# A nanobody against AcpK, one mutant at a time

The starting design is a 125-residue nanobody that sits across the N-terminal region and neighbouring helices of AcpK, a polyketide biosynthesis acyl carrier protein from Bacillus subtilis.

Target sequence: MDKQRIFEVLITNICEVLPELDGHRFEPEDQLVELGADSVDRAEIITMVLEDLSLKIPRIELSGVKNIGELAEVLYDKVQSA

Starting nanobody: QVQLVESGGGSVQAGGSLRLSCAASGSRVAALNFGWFRQAPGKEREGVAALFLVRDSTYYANSVKGRFTVSLDNAKNTVYLQMNSLKPEDTALYYCAAWPLSQLGLEALGNPDYWGQGTQVTVSA

Predicted starting complex, target first:
Amino acid sequence: MDKQRIFEVLITNICEVLPELDGHRFEPEDQLVELGADSVDRAEIITMVLEDLSLKIPRIELSGVKNIGELAEVLYDKVQSA
Amino acid sequence: QVQLVESGGGSVQAGGSLRLSCAASGSRVAALNFGWFRQAPGKEREGVAALFLVRDSTYYANSVKGRFTVSLDNAKNTVYLQMNSLKPEDTALYYCAAWPLSQLGLEALGNPDYWGQGTQVTVSA
């Protein structure tokens, strides 16, 4: 599974939780907090992404990332090692 | 909201080759696995090949192993079935199908969530 598809999986789940972002041009530098995601939104997005990717890892393993580009990179690394 | 559109079917003599295409469009297509099924007249529909993308695994029916190859062009969201060394018994209506990425096992082949319209492949002796 390539990095671009993982980024697209991330985007589709952001838009499920925050539908007002439909049509937004997502950039790797975007931060979920700056896009309007509160702590409940961020937990929901991560849970849905982990489910889509069949990743059985605690959300805390994703807590060090600065932006959605870094989040996609960590998700890619976890998928490759699963 | 997912659409699957097959193309590339046709008639070919035994020993020939065809490549089927399936263009996938709609919301959440990035979160899908893809596969190919076929149905010959008077027979039950059967799974032919599948891509399980999370773990980069593939499935092939025993009858097509070594002759058929399934692949994905991520940039185009297009799934291919390359069919080589075709036999008259490969004659069927071929369907593109899709199901959630989270479904990793062969049981996912029993009930895909999305289907294309099918494209006919006819192999003459």

All structures here are generated by a model, and every binding effect is predicted by scoring them rather than measured. Numbering runs sequentially along each chain, without an antibody scheme, and edits always refer to the binder.

In CDR1, Arg28 lies against target Thr12, hydrogen bonds to target Asn13 and forms a salt bridge with target Asp52. The backbones of binder Val29 and Ala30 hydrogen bond to target Arg5, and Ala30 also rests on target Glu8 and Val9. In CDR2, binder Leu53 leans on target Arg5, binder Val54 meets target Leu53, and binder Asp56 hydrogen bonds to the backbone of target Met1.

Framework Asn74 adds hydrogen bonds to target Asp2 and Arg5. From CDR3, Leu101 covers target Met1, Ser102 hydrogen bonds through its backbone to target Asp52 and Ser54, and Leu104 sits against that same serine. Each mutant is built on and compared with the best design so far, which I call the template.

## The contacts around target Leu53 and the first helix

Val54Trp + Leu101Tyr is predicted to bind far worse than the starting design. The original side chains pack against target Leu53 and Met1, and with two aromatics in their place the model finds no reliable pose. Crowding is a reasonable guess, though either edit could be responsible.

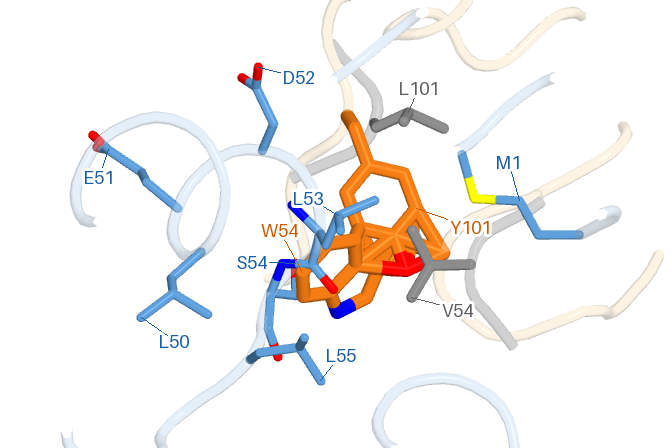
Val54Trp + Leu101Tyr overlaid on the template's pose near target Met1 and Leu53, with old side chains gray, new ones orange and target residues blue. Each close-up shows one of several predicted models, with close polar atoms joined by dashes; only those that persist from model to model count as bonds in the text.

With Ala30Trp, computed binding goes down sharply. The alanine holds its backbone to target Arg5 and its methyl group against target Glu8 and Val9, while the mutant has no dependable placement. That leaves no new contacts from which to read the cause.

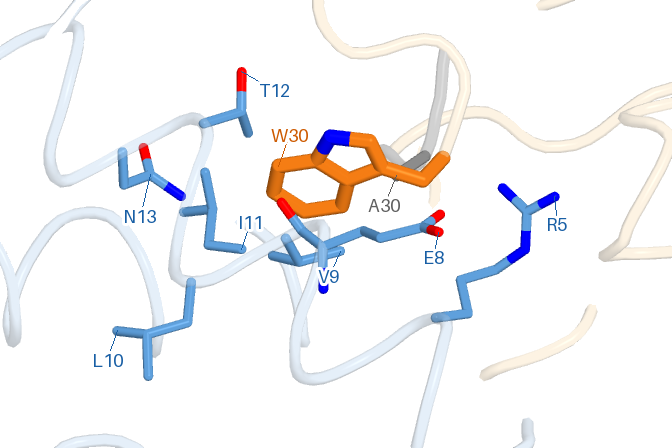
Ala30Trp overlaid on the template's pose beside target Arg5, Glu8 and Val9.

Val54Ile scores above the template and replaces it. Isoleucine meets target Leu53 just as valine does, and its extra carbon probably fills that hydrophobic contact more fully. Elsewhere, binder Ser27 gains a backbone hydrogen bond to target Thr12, while binder Ser102 loses its bond to target Ser54.

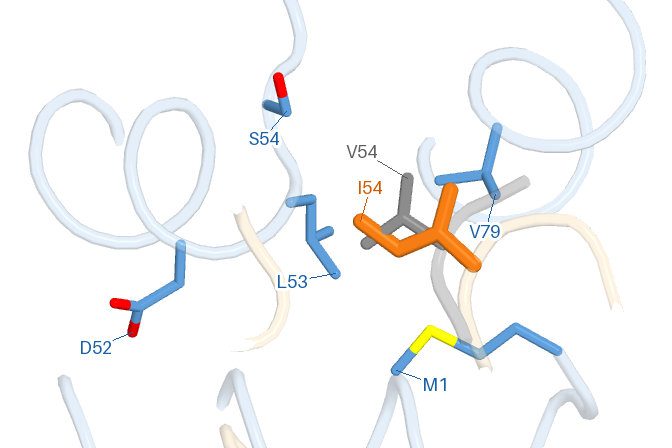
Val54Ile with target Leu53, Met1 and Val79.

Ser27Asn + Ala31Leu is far inferior by the score. In the template, Ser27 makes that backbone bond to target Thr12, and Ala31 only grazes target Arg5, Val9 and Asp52. The mutant cannot be docked with confidence. Leucine may need more room than this spot offers, but its effect is not separated from the asparagine's.

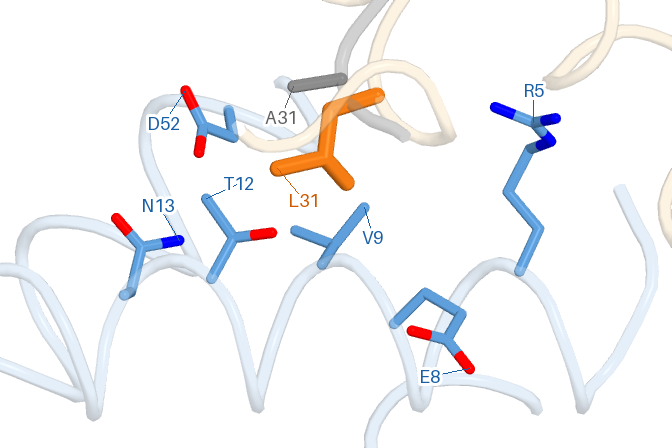
Ala31Leu overlaid on the template's pose among target Arg5, Val9 and Asp52.

## CDR2 and CDR3 beside target Met1 and Asp52

Asp56Asn + Leu104Ser leaves computed binding about level, so the template stays. Asn56 gives up the aspartate's hydrogen bond to the target Met1 backbone and only brushes that residue. Ser104 loses the leucine's already faint contact with target Ser54. New backbone-mediated hydrogen bonds may compensate, joining binder Ile54 to target Met1, binder Arg55 to target Ala82, and binder Ser102 to target Ser54.

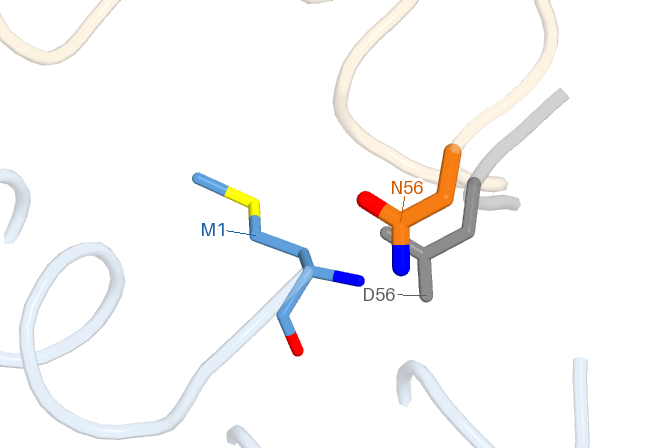
Asp56Asn next to target Met1.

Ile54Leu + Ser102Asn is predicted to bind better and becomes the template. Binder Leu54 keeps the contact with target Leu53 and also reaches target Met1 and Val79, so it covers more hydrophobic surface. Ser102 only skims target Glu51, Asp52 and Ser54, whereas the longer Asn102 hydrogen bonds to the Glu51 backbone. Either change could account for the gain.

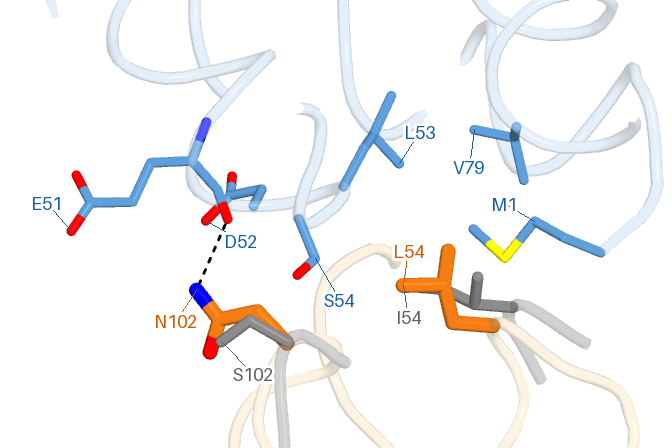
Ile54Leu + Ser102Asn with target Met1, Glu51, Leu53 and Val79.

Computed binding goes up again with Leu54Ile + Asn102Arg, and both edits are carried forward. Binder Ile54 returns to packing on target Leu53 alone, and Arg102 trades the backbone bond to target Glu51 for a salt bridge with target Asp52. Binder Arg28 also settles against target Glu16, and binder Leu104 against target Ser54.

This mutant differs from the earlier Val54Ile template only at position 102, so arginine there is favored over serine. A long, positive side chain plausibly suits this acidic end of a target helix.

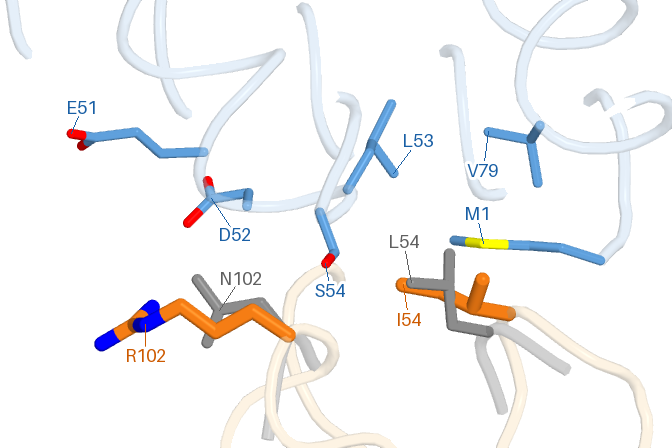
Leu54Ile + Asn102Arg with target Glu51, Asp52 and Leu53.

Ala30Trp + Leu104Asn scores far below the template. No trustworthy pose remains to compare with the contacts of Ala30 on target Arg5, Glu8 and Val9, or of Leu104 on target Ser54. The result resembles Ala30Trp alone, although the polar replacement at 104 may contribute.

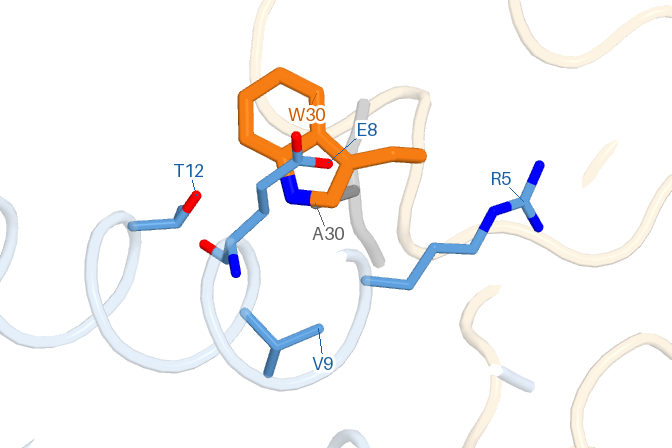
Ala30Trp near target Arg5, Glu8, Val9 and Thr12.

For Asp56Ile + Leu101Lys, predicted binding is much worse. Both original residues engage target Met1, Asp56 through a hydrogen bond and Leu101 through packing, and the model cannot settle on a complex without them. Isoleucine offers no side-chain hydrogen bond, and lysine brings charge to a greasy contact. Since Asp56Asn loses that bond in a mutant that holds level, I suspect the lysine more, without proof.

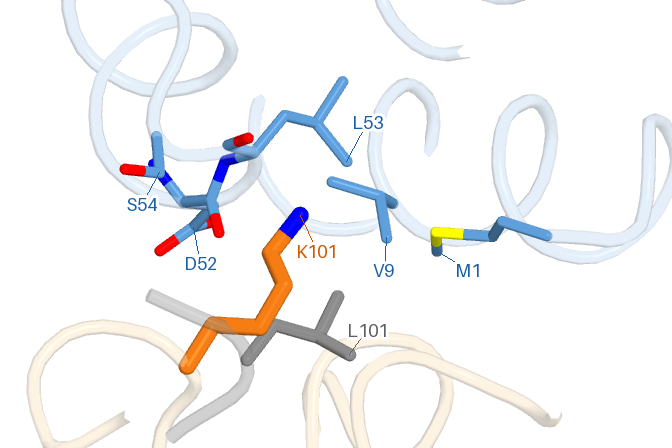
Leu101Lys overlaid on the template's pose near target Met1, Val9 and Leu53.

Ile54Asn on its own is far inferior by the score. The asparagine still reaches the target, touching Met1 and hydrogen bonding to the Leu53 backbone, but the isoleucine's packing against that leucine is gone. An amide is costly to strip of water, and the new bond apparently does not make up for the lost hydrophobic contact.

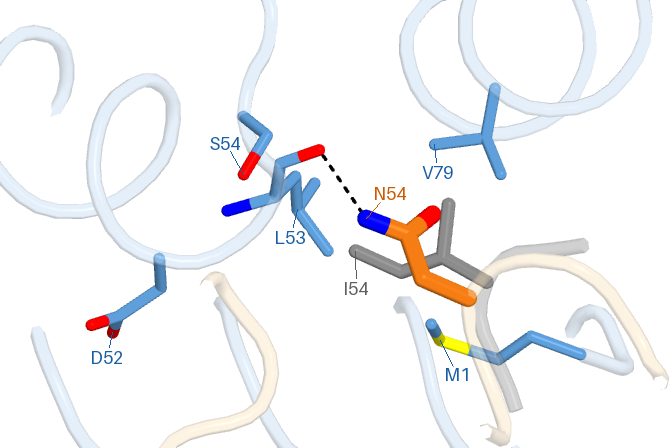
Ile54Asn with target Met1, Leu53 and Val79.

## CDR1 along the first helix, and the loops beside it

Ala30Trp + Gly110Arg scores above the template, and both edits are kept. Trp30 preserves the backbone hydrogen bond to target Arg5 and packs on target Arg5 and Glu8, where alanine packs on Glu8 and Val9. An indole can lie well along such long side chains. Binder Ser27 loses its bond to target Thr12, and CDR3 position 110 makes no lasting target contact as either glycine or arginine.

The contacts do not explain why this mutant fares so differently from the two earlier ones with Trp30. Arg110 might alter the loop's shape or add favorable charge near an acidic target, but it is never tested alone. The gain belongs to the pair.

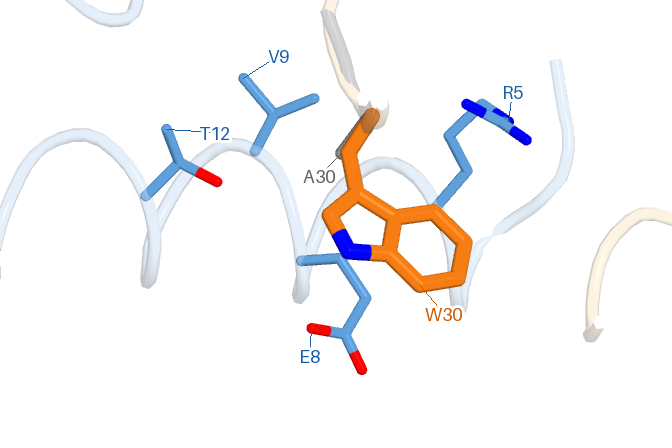
Ala30Trp against target Arg5 and Glu8, with Val9 and Thr12 nearby.

Arg28Ser is predicted to bind worse. In this template the arginine lies along target Thr12 and Glu16, hydrogen bonds to Asn13, and forms salt bridges with Glu16 and Asp52. Serine, short and neutral, keeps none of these. Binder Ile54 gains a backbone bond to target Met1, while binder Asn74 loses its packing on target Asp2.

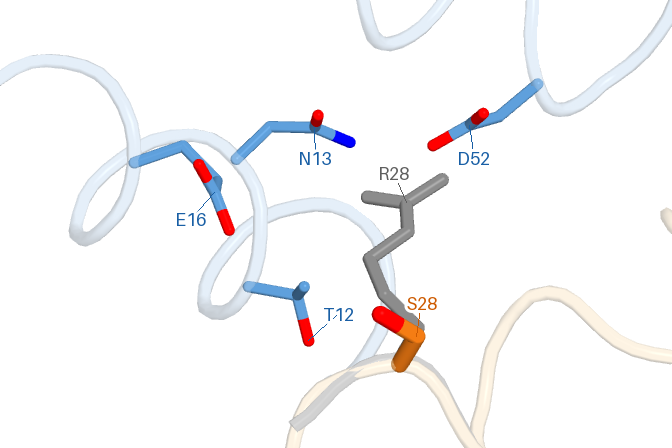
Arg28Ser with target Thr12, Asn13, Glu16 and Asp52.

Computed binding goes down steeply for Leu53Pro + Leu101Val. Binder Leu53 normally packs on target Arg5 and shares a backbone hydrogen bond with target Met1, which binder Leu101 covers. The mutant has no convincing pose. Proline lacks a backbone NH and restricts the loop, and valine has less reach than leucine, so both edits are suspects.

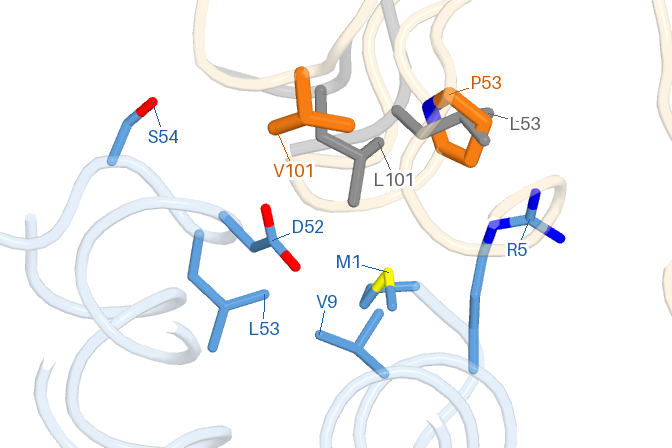
Leu53Pro + Leu101Val overlaid on the template's pose near target Met1 and Arg5.

Arg28Asn also scores below the template. Asparagine makes only glancing contact with target Thr12, giving up the arginine's hydrogen bond and salt bridges, and binder Arg102 loses its backbone bond to target Asp52. Together with the serine result, this suggests that polarity is not enough here and that length and positive charge matter.

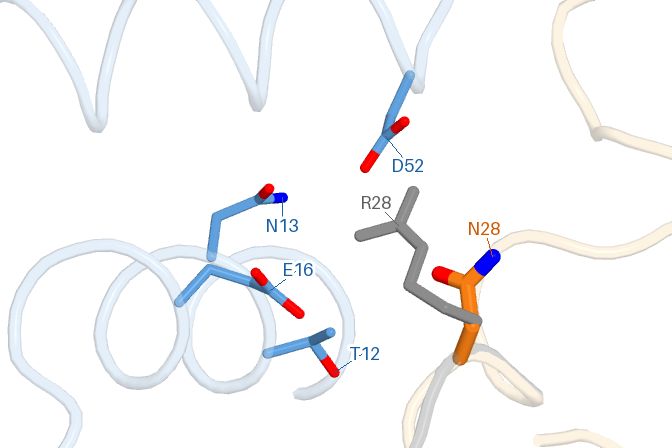
Arg28Asn beside target Thr12, Asn13, Glu16 and Asp52.

Trp30Asn + Ala31Gly is predicted to bind much worse. Asn30 retains the backbone bond to target Arg5 and the contact with target Glu8, but no longer packs on the arginine. Gly31 still grazes target Val9 and loses the alanine's light touch on target Asp52. Binder Arg28 stops packing on target Glu16, and binder Arg102 loses its backbone bond to target Asp52. A smaller contact surface and a looser loop could both contribute.

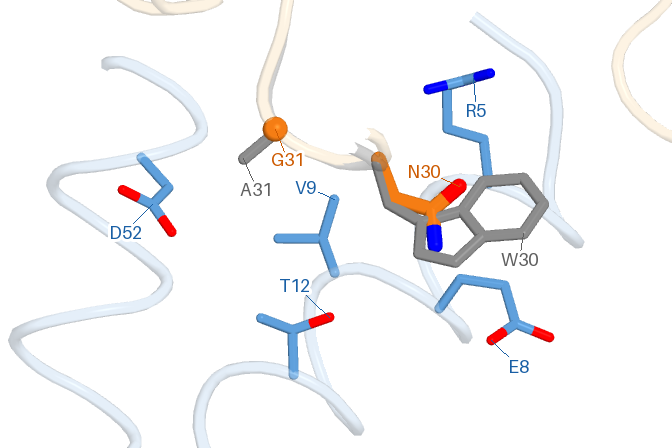
Trp30Asn + Ala31Gly with target Arg5, Glu8, Val9 and Asp52.

Ala31Val + Leu101Ile is inferior by the score, and by a wide margin. The template has Ala31 just reaching target Val9 and Asp52, and Leu101 resting on target Met1, but the mutant's placement is too uncertain to interpret. Both edits keep hydrophobic character while adding a branch next to the backbone, so shape may be the problem at one or both sites.

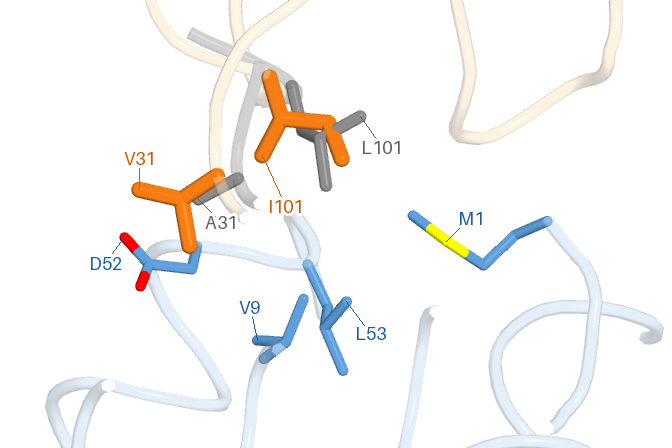
Ala31Val + Leu101Ile overlaid on the template's pose near target Met1, Val9 and Asp52.

Leu32Ile scores about even with the template and is not adopted. Either side chain has only marginal contact with target Arg5, which fits a swap that changes little at the interface.

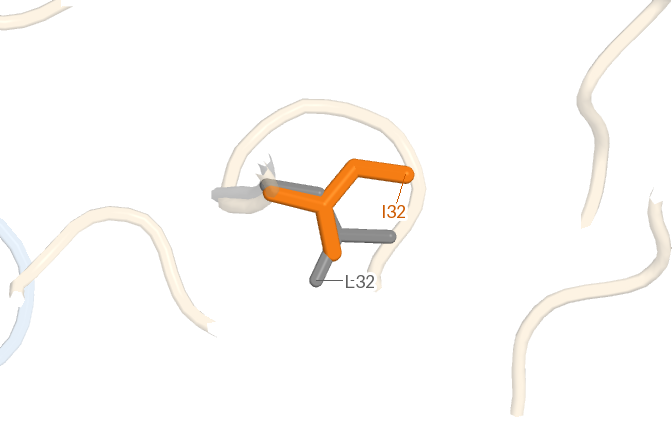
Leu32Ile, with no target residue close enough to be drawn.

## The whole interface

The best design overall is the template produced by Ala30Trp + Gly110Arg. Relative to the start it carries Ala30Trp + Val54Ile + Ser102Arg + Gly110Arg, and it is predicted to bind far better, with a confidently modelled interface.

Final nanobody: QVQLVESGGGSVQAGGSLRLSCAASGSRVWALNFGWFRQAPGKEREGVAALFLIRDSTYYANSVKGRFTVSLDNAKNTVYLQMNSLKPEDTALYYCAAWPLRQLGLEALRNPDYWGQGTQVTVSA

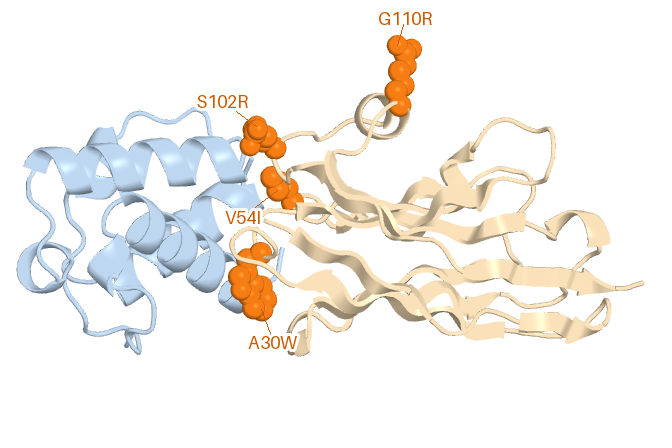
The final complex, with the target pale blue, the binder pale orange and side chains that differ from the start as orange spheres.

The predictions favor a binder that brings positive charge to AcpK's acidic patch and aliphatic side chains to its hydrophobic one. Binder position 28 is best served by arginine spanning target Glu16 and Asp52, and position 102 by another arginine at Asp52. Position 54 favors a medium-sized hydrophobe against target Leu53, with isoleucine ahead of valine and asparagine, and leucine also workable.

Target Arg5 is a hub, held by the backbones of binder Val29 and Trp30, by binder Leu53, and by framework Asn74 and Asn77. Tryptophan at 30 is favored only in the company of Arg110. Binder Leu101 on target Met1 and the small binder Ala31 are worth keeping, since every mutant that changes either scores far lower, though always with a second edit present. Binder positions 32, 56 and 104 tolerate at least some substitutions.

The predictions argue against short neutral residues at binder position 28, a polar residue at 54 and, less certainly, extra bulk at 31 or proline at 53.